How does a protein grip a surface where acidic side chains lie among hydrophobic patches? Covering the greasy parts is generally favorable, but every charge or backbone group that loses its water needs a new partner. That is the problem this site on a DUF3846 domain-containing protein from Actinomycetes poses for a 119-residue nanobody.

The target sequence: MVRGIVIPAAGEEPLEERDFAELEDYQSAVGGWIEAVDIPSIGVTVYVNEEGLLRQLSFNSRATFLWWHEVPEVRQKAMLVGDAVVVGLPDRRDESTDVPLDIADRFTKRADWRVEIRRLGDSEWYGDDTTYRDYFEALVWAMITVSRWEVVDAARITSANPNQDVTC

The starting nanobody: EVQLVESGGGLVQPGGSLRLSCAASGFNFFFSRMSWVRQAPGKGLEWVATIWPYTNATDYVDSVKGRFTISRDNAKKSLYLQMNSLRAEDTAVYYCAKKHGPRRDPRYRGQGTLVTVSS

Predicted structure:
Amino acid sequence: MVRGIVIPAAGEEPLEERDFAELEDYQSAVGGWIEAVDIPSIGVTVYVNEEGLLRQLSFNSRATFLWWHEVPEVRQKAMLVGDAVVVGLPDRRDESTDVPLDIADRFTKRADWRVEIRRLGDSEWYGDDTTYRDYFEALVWAMITVSRWEVVDAARITSANPNQDVTC
Amino acid sequence: EVQLVESGGGLVQPGGSLRLSCAASGFNFFFSRMSWVRQAPGKGLEWVATIWPYTNATDYVDSVKGRFTISRDNAKKSLYLQMNSLRAEDTAVYYCAKKHGPRRDPRYRGQGTLVTVSS
Repeated sequence: MVRGIVIPAAGEEPLEERDFAELEDYQSAVGGWIEAVDIPSIGVTVYVNEEGLLRQLSFNSRATFLWWHEVPEVRQKAMLVGDAVVVGLPDRRDESTDVPLDIADRFTKRADWRVEIRRLGDSEWYGDDTTYRDYFEALVWAMITVSRWEVVDAARITSANPNQDVTC
Repeated sequence: EVQLVESGGGLVQPGGSLRLSCAASGFNFFFSRMSWVRQAPGKGLEWVATIWPYTNATDYVDSVKGRFTISRDNAKKSLYLQMNSLRAEDTAVYYCAKKHGPRRDPRYRGQGTLVTVSS
């Protein structure tokens, strides 16, 4: 039994914590055969429908921007579509693991999130007192900003709780 | 469709070296975690090494640490295993593997290449 999080493609639908026991549970959640996308920096694997682009499934902004934030090398080069499942990275025996507790809390619990931006060639982080209650609200804003302005090379998302801070 | 084609196996003396190659196609190689696994005669599959996407971080089974090096060339969509100081117990069919889901699926492993270490 593996604990994970479903990120629906429809942005208004809340994230859902769910248990996965069998391959069929993952397939049901994404609506077909699965493909894995690893995000090692936060210790997770994201599963999506491997035929999602062919089937013209809806763009998943939360899953896509999570991937772009954590892996800048893929920014604007690929996207995730359809409902997505997040679990922990597999162990050395290639068995699925639970989503990390701190990641699950970050994604599902409300907090006061701030976005800070670093300019190209600069060591300082710029931000203001604006806060976002949902991690994905902050994430979407951060990724739009980095994608839109060439002078911005990185973003980070920090909270009032230091154990939940996220750095690019 | 995913295709993985291993090559570079052969007969080699103990203490010798061999470099295995795996040509990959049908998937986004840059985004994929890649592994080498092996199967000795009469034995089950043994994980040998993994290389992670983006950072190229690596991990190895203890028995090959210091002797084997996994690497990748994203431009050529190729995975490599440099095997040095080979021992008789390294004799096996070596397979290139792609991460494919919560359990193994043969579609994401090649046909294998035989490495024989013998005097």

All structures and outcomes here are computed, and none has been confirmed by experiment. Residues are numbered sequentially along each chain, without an antibody numbering scheme. Each trial changes the nanobody, starting from the best design so far.

Trial 1 makes R33Y in CDR1, the first binding loop, and the variant is predicted to bind less strongly than the start. The binder's Arg33 forms a salt bridge with Asp38 on a target strand and rests against target Pro90. Tyrosine cannot supply that positive charge, a plausible reason for the loss, though the variant cannot be placed reliably on the target.

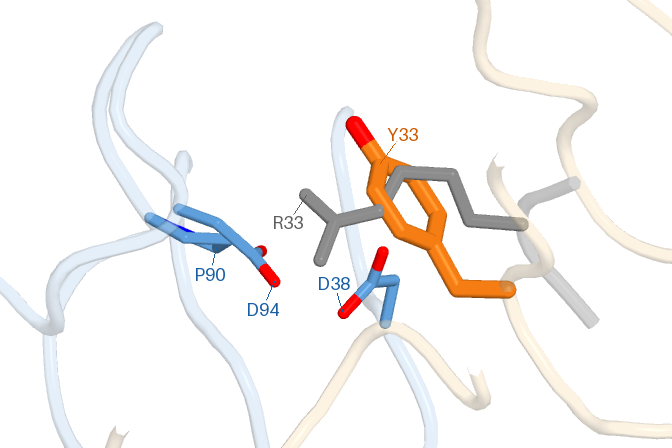
R33Y, with the old side chain in gray, the new one in orange, and target Asp38, Pro90 and Asp94 in blue. Dashes in these pictures mark polar contacts in a single prediction; the text counts only contacts that most of the models share.

Trial 2 pairs W52Y with Y54K in CDR2, which probably impairs binding. The binder's Trp52 lies against target Leu89, while its Tyr54 covers target Pro40, Val71 and Val74 and hydrogen-bonds to Trp67. The new arrangement is uncertain, but a smaller ring and a charged lysine seem poor partners for these hydrophobic residues.

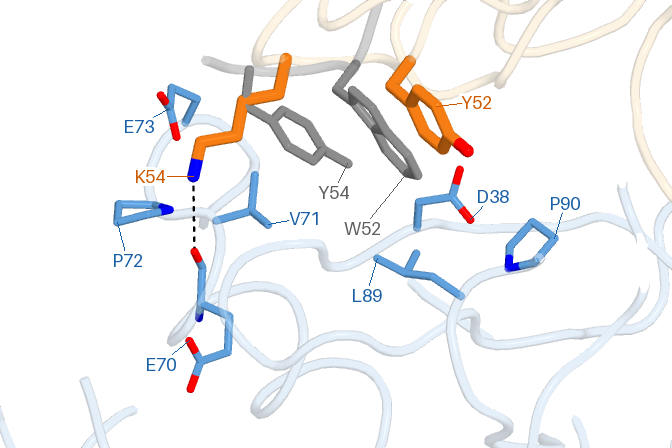
W52Y and Y54K, shown with target Asp38, Val71, Glu73, Leu89 and Pro90.

Set against the starting design, the R33L variant of trial 3 has inferior predicted binding. Leucine could in principle pack against target Pro90, but it offers nothing to Asp38. No dependable structure emerges, although the tyrosine and leucine results together suggest that bulk alone cannot replace this arginine.

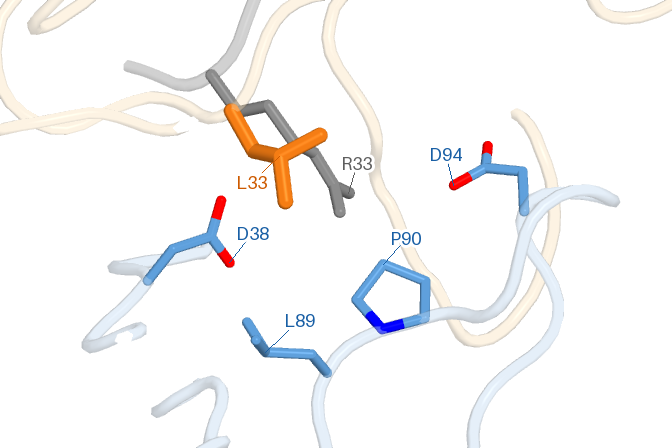
R33L, shown with target Asp38, Leu89, Pro90 and Asp94.

Trial 4 combines G101D and R107I in CDR3 and is likely detrimental to binding. The binder's Gly101 only grazes target Ile34 and Tyr47, whereas its Arg107 makes a salt bridge with target Glu50 that isoleucine cannot form. With the variant's position unresolved, the cost cannot be assigned to either change.

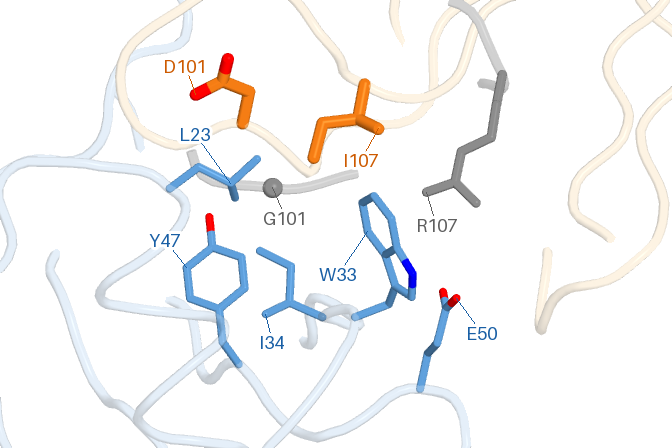
G101D and R107I, shown with target Leu23, Trp33, Ile34, Tyr47 and Glu50.

In trial 5, a variant with F31H in CDR1 and Y54E in CDR2 is expected to bind less strongly than the start. The binder's Phe31 sits against target Trp67, Val74 and Ala78, sharing a largely helical patch with binder Tyr54. Polar replacements presumably suit this greasy surface less well, though their contacts cannot be established.

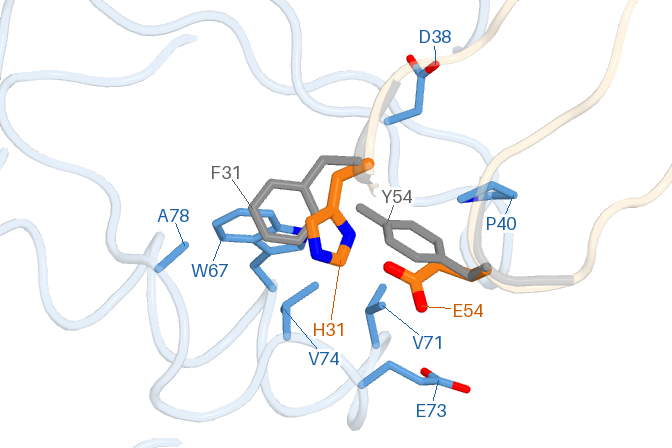
F31H and Y54E, with the variant laid onto the earlier design's pose, beside target Pro40, Trp67, Val71, Val74 and Ala78.

Trial 6, K99R with R107F in CDR3, probably makes little difference to binding, so the start remains the best design so far. The salt bridges from binder Lys99 to target Asp94 and from binder Arg107 to target Glu50 disappear, and the phenylalanine finds no steady partner. In possible compensation, the new Arg99 hydrogen-bonds to target Tyr47 and Ser96 and touches Pro90, while binder Arg104 gains backbone hydrogen bonds with target Asp94 and Glu95.

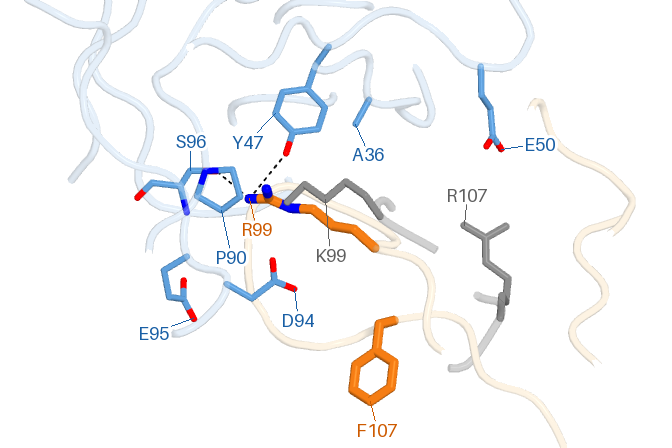
K99R and R107F, shown with target Tyr47, Glu50, Pro90, Asp94 and Ser96.

Trial 7 brings H100N and G101D into CDR3, and predicted binding is far superior to that of the start. The old histidine and glycine hardly engage the target. Now binder Asn100 pairs backbone to backbone with Ala36 on a target strand and hydrogen-bonds to Glu50, binder Asp101 rests on target Leu23 and Ile34, and binder Pro53 meets target Asp38. The loop appears to seat more closely, although neither change is tested alone. Both are carried forward.

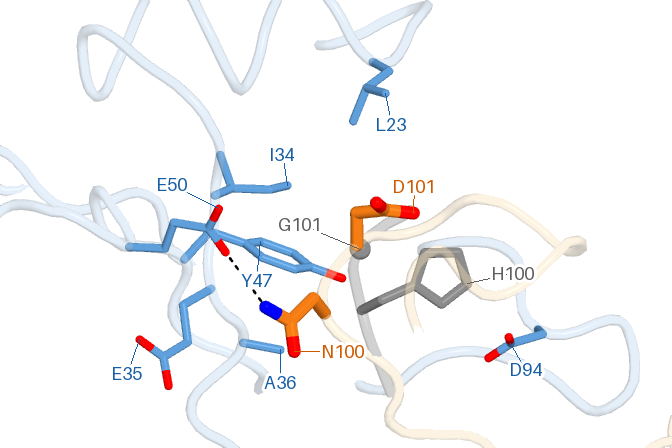
H100N and G101D, shown with target Leu23, Ile34, Ala36 and Glu50.

Trial 8, N100M with R104K, is likely very detrimental to binding relative to this new design. Methionine lies against target Ile34 and Glu35 but lacks the asparagine's hydrogen bonds, which may explain much of the drop. The lysine, like the arginine before it, makes only glancing contact. Elsewhere, binder Pro102 leaves target Leu23 and Tyr26, and framework Asp62 loses its salt bridge to target Arg92.

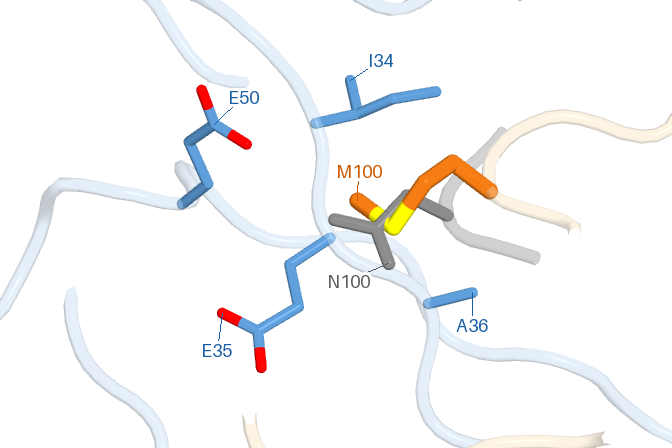
N100M, shown with target Ile34, Glu35, Ala36 and Glu50.

Trial 9 tests W52R with D101H, and the variant is predicted to bind much less strongly than the best design so far. Binder Arg52 trades the tryptophan's packing for a salt bridge with target Asp38 and a hydrogen bond to the Pro90 backbone, while the histidine adds contact with target Tyr26. However, binder Pro102 shifts from target Leu23 toward Pro90 and Asp94, and the links to target Ala36 from binder Asn100 and to target Arg92 from binder Asp62 break. Local gains seem to come at the expense of the wider fit.

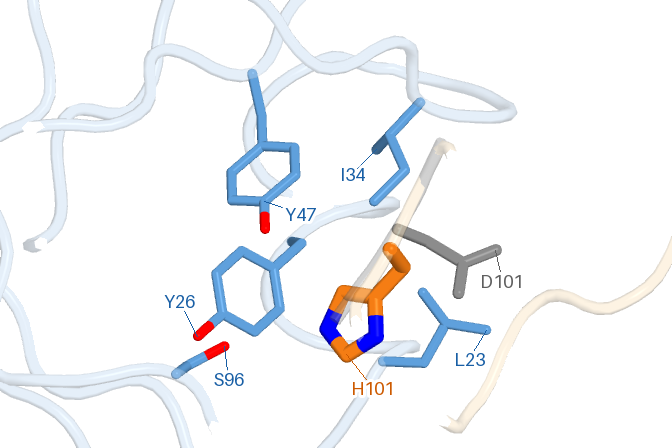
D101H, shown with target Leu23, Tyr26, Ile34 and Tyr47.

In trial 10, D101F with Y108N probably impairs binding. The phenylalanine spreads across target Leu23, Tyr26, Ile34 and Tyr47, while binder Pro102 again moves toward the target loop around Asp94. A ring at position 101 may compete with its neighbor for the same patch. The hydrogen bonds from binder Tyr108 to target Glu50 and from binder Asn100 to target Ala36 also go.

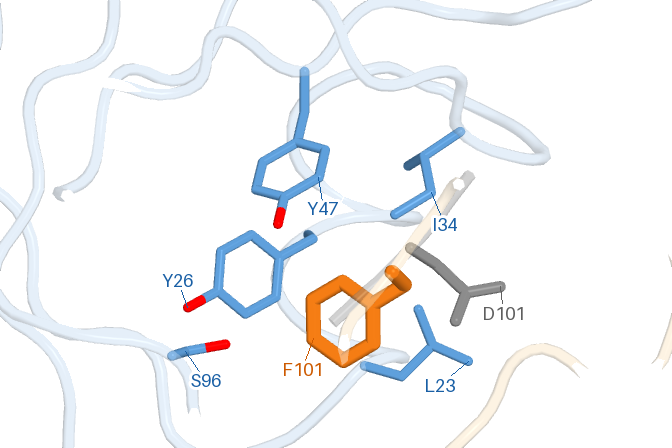
D101F, shown with target Leu23, Tyr26, Ile34 and Tyr47.

Compared with the best design so far, trial 11's N100Y and D101V variant has far inferior computed binding. Both new residues merely brush the surface around target Ile34 and Tyr47, and the asparagine's hydrogen bonds are gone. Binder Pro102 also loses touch with target Tyr47. Like methionine, tyrosine may be too large at position 100 for the loop to settle.

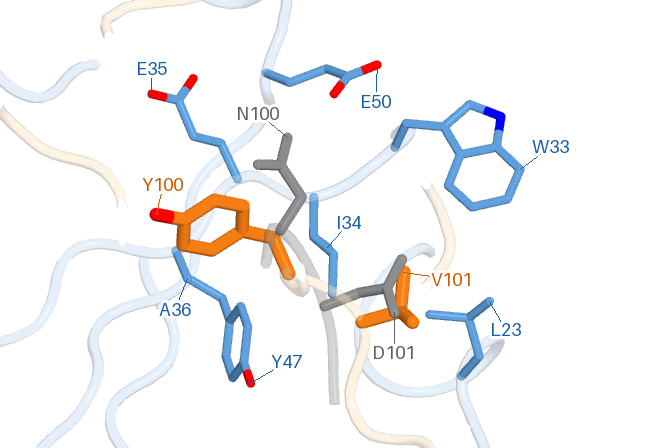
N100Y and D101V, shown with target Leu23, Ile34, Ala36, Tyr47 and Glu50.

Trial 12's single CDR3 change, R103G, is likely beneficial for binding. The arginine leans on target Leu23, whereas the glycine forms a backbone-to-backbone hydrogen bond with target Asp94, perhaps because it can adopt angles that other residues resist. Binder Arg107 also gains a hydrogen bond to the backbone of target Ile34. Some packing is lost, as is the bond between binder Asn100 and target Ala36, so that bond alone cannot explain the earlier results. The glycine is kept.

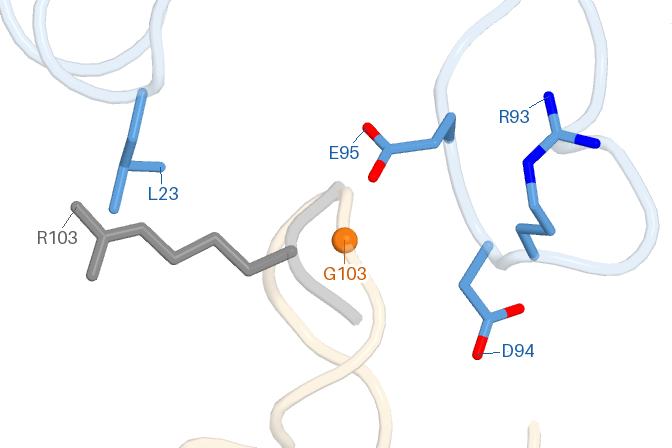
R103G, shown with target Leu23, Arg93, Asp94 and Glu95.

Trial 13 makes K99V and P106Y in CDR3, and the variant is predicted to bind more strongly than the best design so far. The valine gives up the lysine's salt bridge to target Asp94 and only skims Ala36. That aspartate finds other partners: a hydrogen bond from binder Tyr106, where proline had no lasting contact, and a salt bridge from binder Arg104. This exchange may account for the gain, and both changes are carried forward.

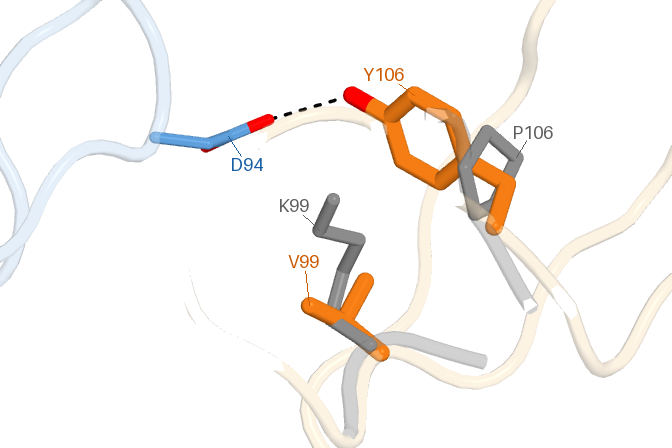
K99V and P106Y, shown with target Asp94.

Trial 14, F30E in CDR1 with R104G in CDR3, probably leaves binding about the same and is not adopted. The glutamate loses the phenylalanine's contact with target Glu73. The glycine gives up a hydrogen bond to the backbone of target Arg92, packing against Arg93 and the salt bridge with Asp94. The contacts do not explain why this costs so little, though binder Phe31 and Pro102 pick up some packing.

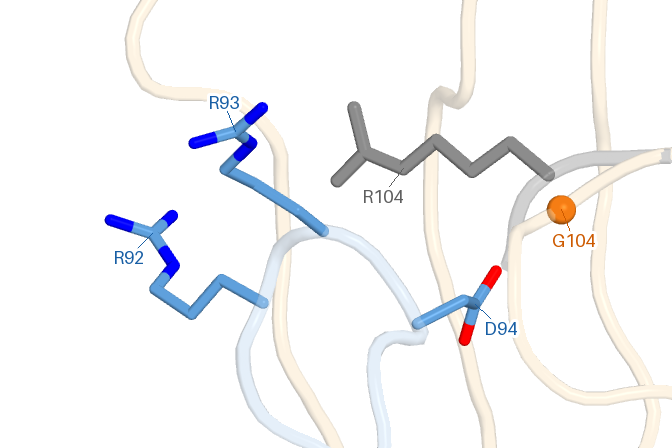
R104G, shown with target Arg92, Arg93 and Asp94.

Trial 15 sets R33K with N100I against the best design so far, and predicted binding is far inferior. Binder Arg33 here engages target Asp38, Thr45 and Pro90, while binder Asn100 hydrogen-bonds to target Glu50 and the backbones of Ile34 and, once again, Ala36. Lysine keeps the charge but lacks arginine's broad hydrogen-bonding head, and isoleucine's side chain cannot hydrogen-bond at all. Either could matter, and the modelled complex is too uncertain to say more.

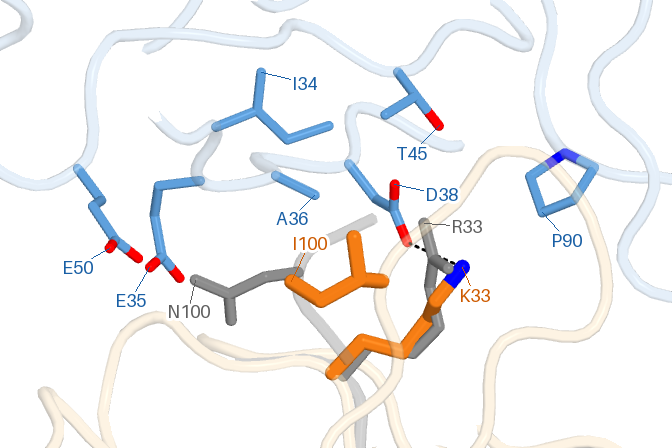
R33K and N100I, shown with target Ile34, Ala36, Asp38, Thr45, Glu50 and Pro90.

Trial 16, P102L with R104D, is likely very harmful to binding. The leucine touches target Leu23, Tyr26 and Tyr47 just as proline does, but the aspartate loses the arginine's hold on the target loop from Arg92 to Asp94. Repulsion from Asp94 is a plausible contributor. Binder Asn100 also loses its bond to target Ile34, and binder Asp101 leaves target Leu23.

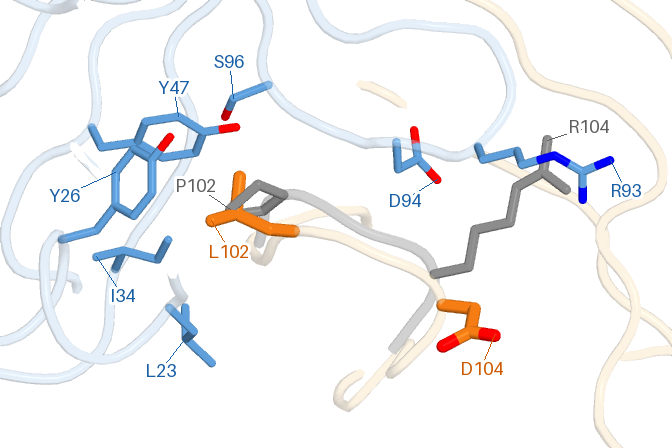
P102L and R104D, shown with target Leu23, Tyr26, Tyr47, Arg93 and Asp94.

Trial 17 makes P102L alone, which probably impairs binding. The leucine keeps the proline's partners, yet binder Asp101 again loses target Leu23, suggesting that the compact, rigid proline helps shape the loop. The drop is smaller than in trial 16, which points to an added cost from R104D there.

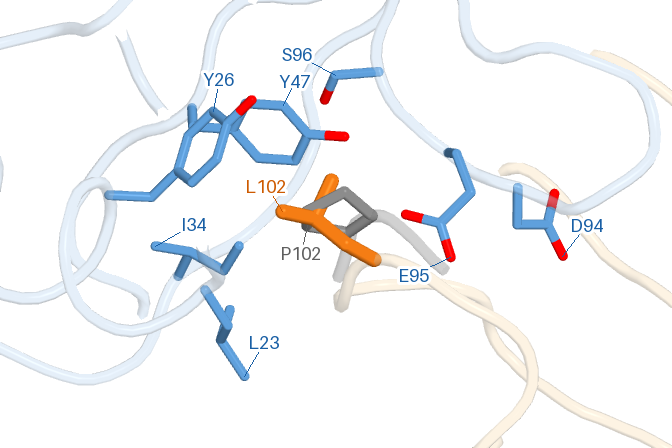
P102L, shown with target Leu23, Tyr26, Ile34 and Tyr47.

In trial 18, R107A is likely highly detrimental to binding. Binder Arg107 lies against target Trp33, hydrogen-bonds to the Ile34 backbone and forms a salt bridge with Glu50. Alanine does none of this, and contacts from binder Asn100 to target Ile34 and from binder Tyr108 to target Glu50 are lost too. Replacing the arginine is tolerated in trial 6, perhaps because it does less in that design, or because phenylalanine and K99R compensate.

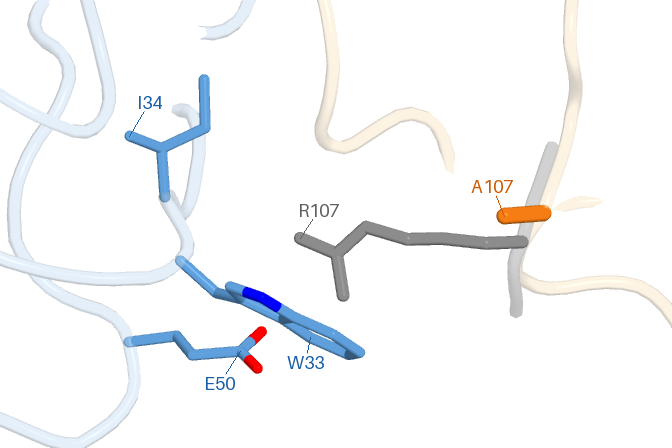
R107A, shown with target Trp33, Ile34 and Glu50.

The best design overall comes from trial 13 and is predicted to bind far better than the start. It carries K99V, H100N, G101D, R103G and P106Y, all in CDR3.

Its sequence: EVQLVESGGGLVQPGGSLRLSCAASGFNFFFSRMSWVRQAPGKGLEWVATIWPYTNATDYVDSVKGRFTISRDNAKKSLYLQMNSLRAEDTAVYYCAKVNDPGRDYRYRGQGTLVTVSS

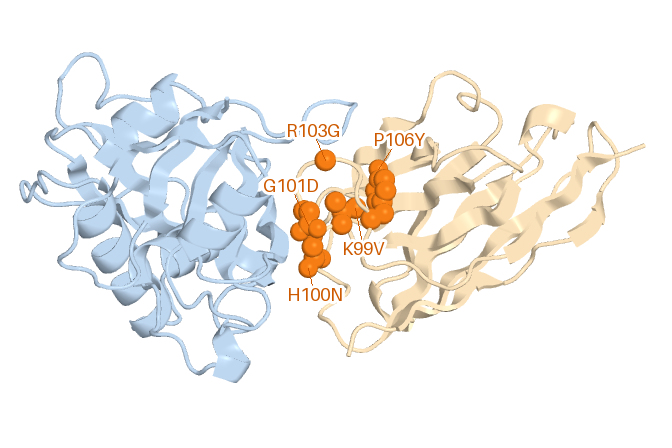
The whole final complex, with the target in pale blue, the binder in pale orange and the side chains that differ from the start as orange spheres.

For this target, the predictions favor a CDR3 that fits closely and satisfies backbone groups as well as charges. A compact, polar Asn100 and a long, positive Arg107 serve the target's Ile34 to Ala36 strand and Glu50, with binder Tyr108 also meeting that glutamate. Binder Pro102 suits the patch of target Leu23, Tyr26 and Tyr47, flanked by a modestly sized Asp101 and a flexible Gly103. That glycine and binder Tyr106 offer hydrogen bonds to target Asp94.

Outside CDR3, the predictions favor Arg33 opposite target Asp38 and aromatic residues at binder positions 31, 52 and 54, though the aromatics are tested only in paired changes. Framework Asp59 and Asp62 complement target Arg92, while binder positions 30 and 104 appear more forgiving. The things to avoid are hydrophobic or bulky residues at binder position 100, rings at 101, leucine at 102, an acid at 104, and removing the arginine at 33 or 107 with nothing to take over its work.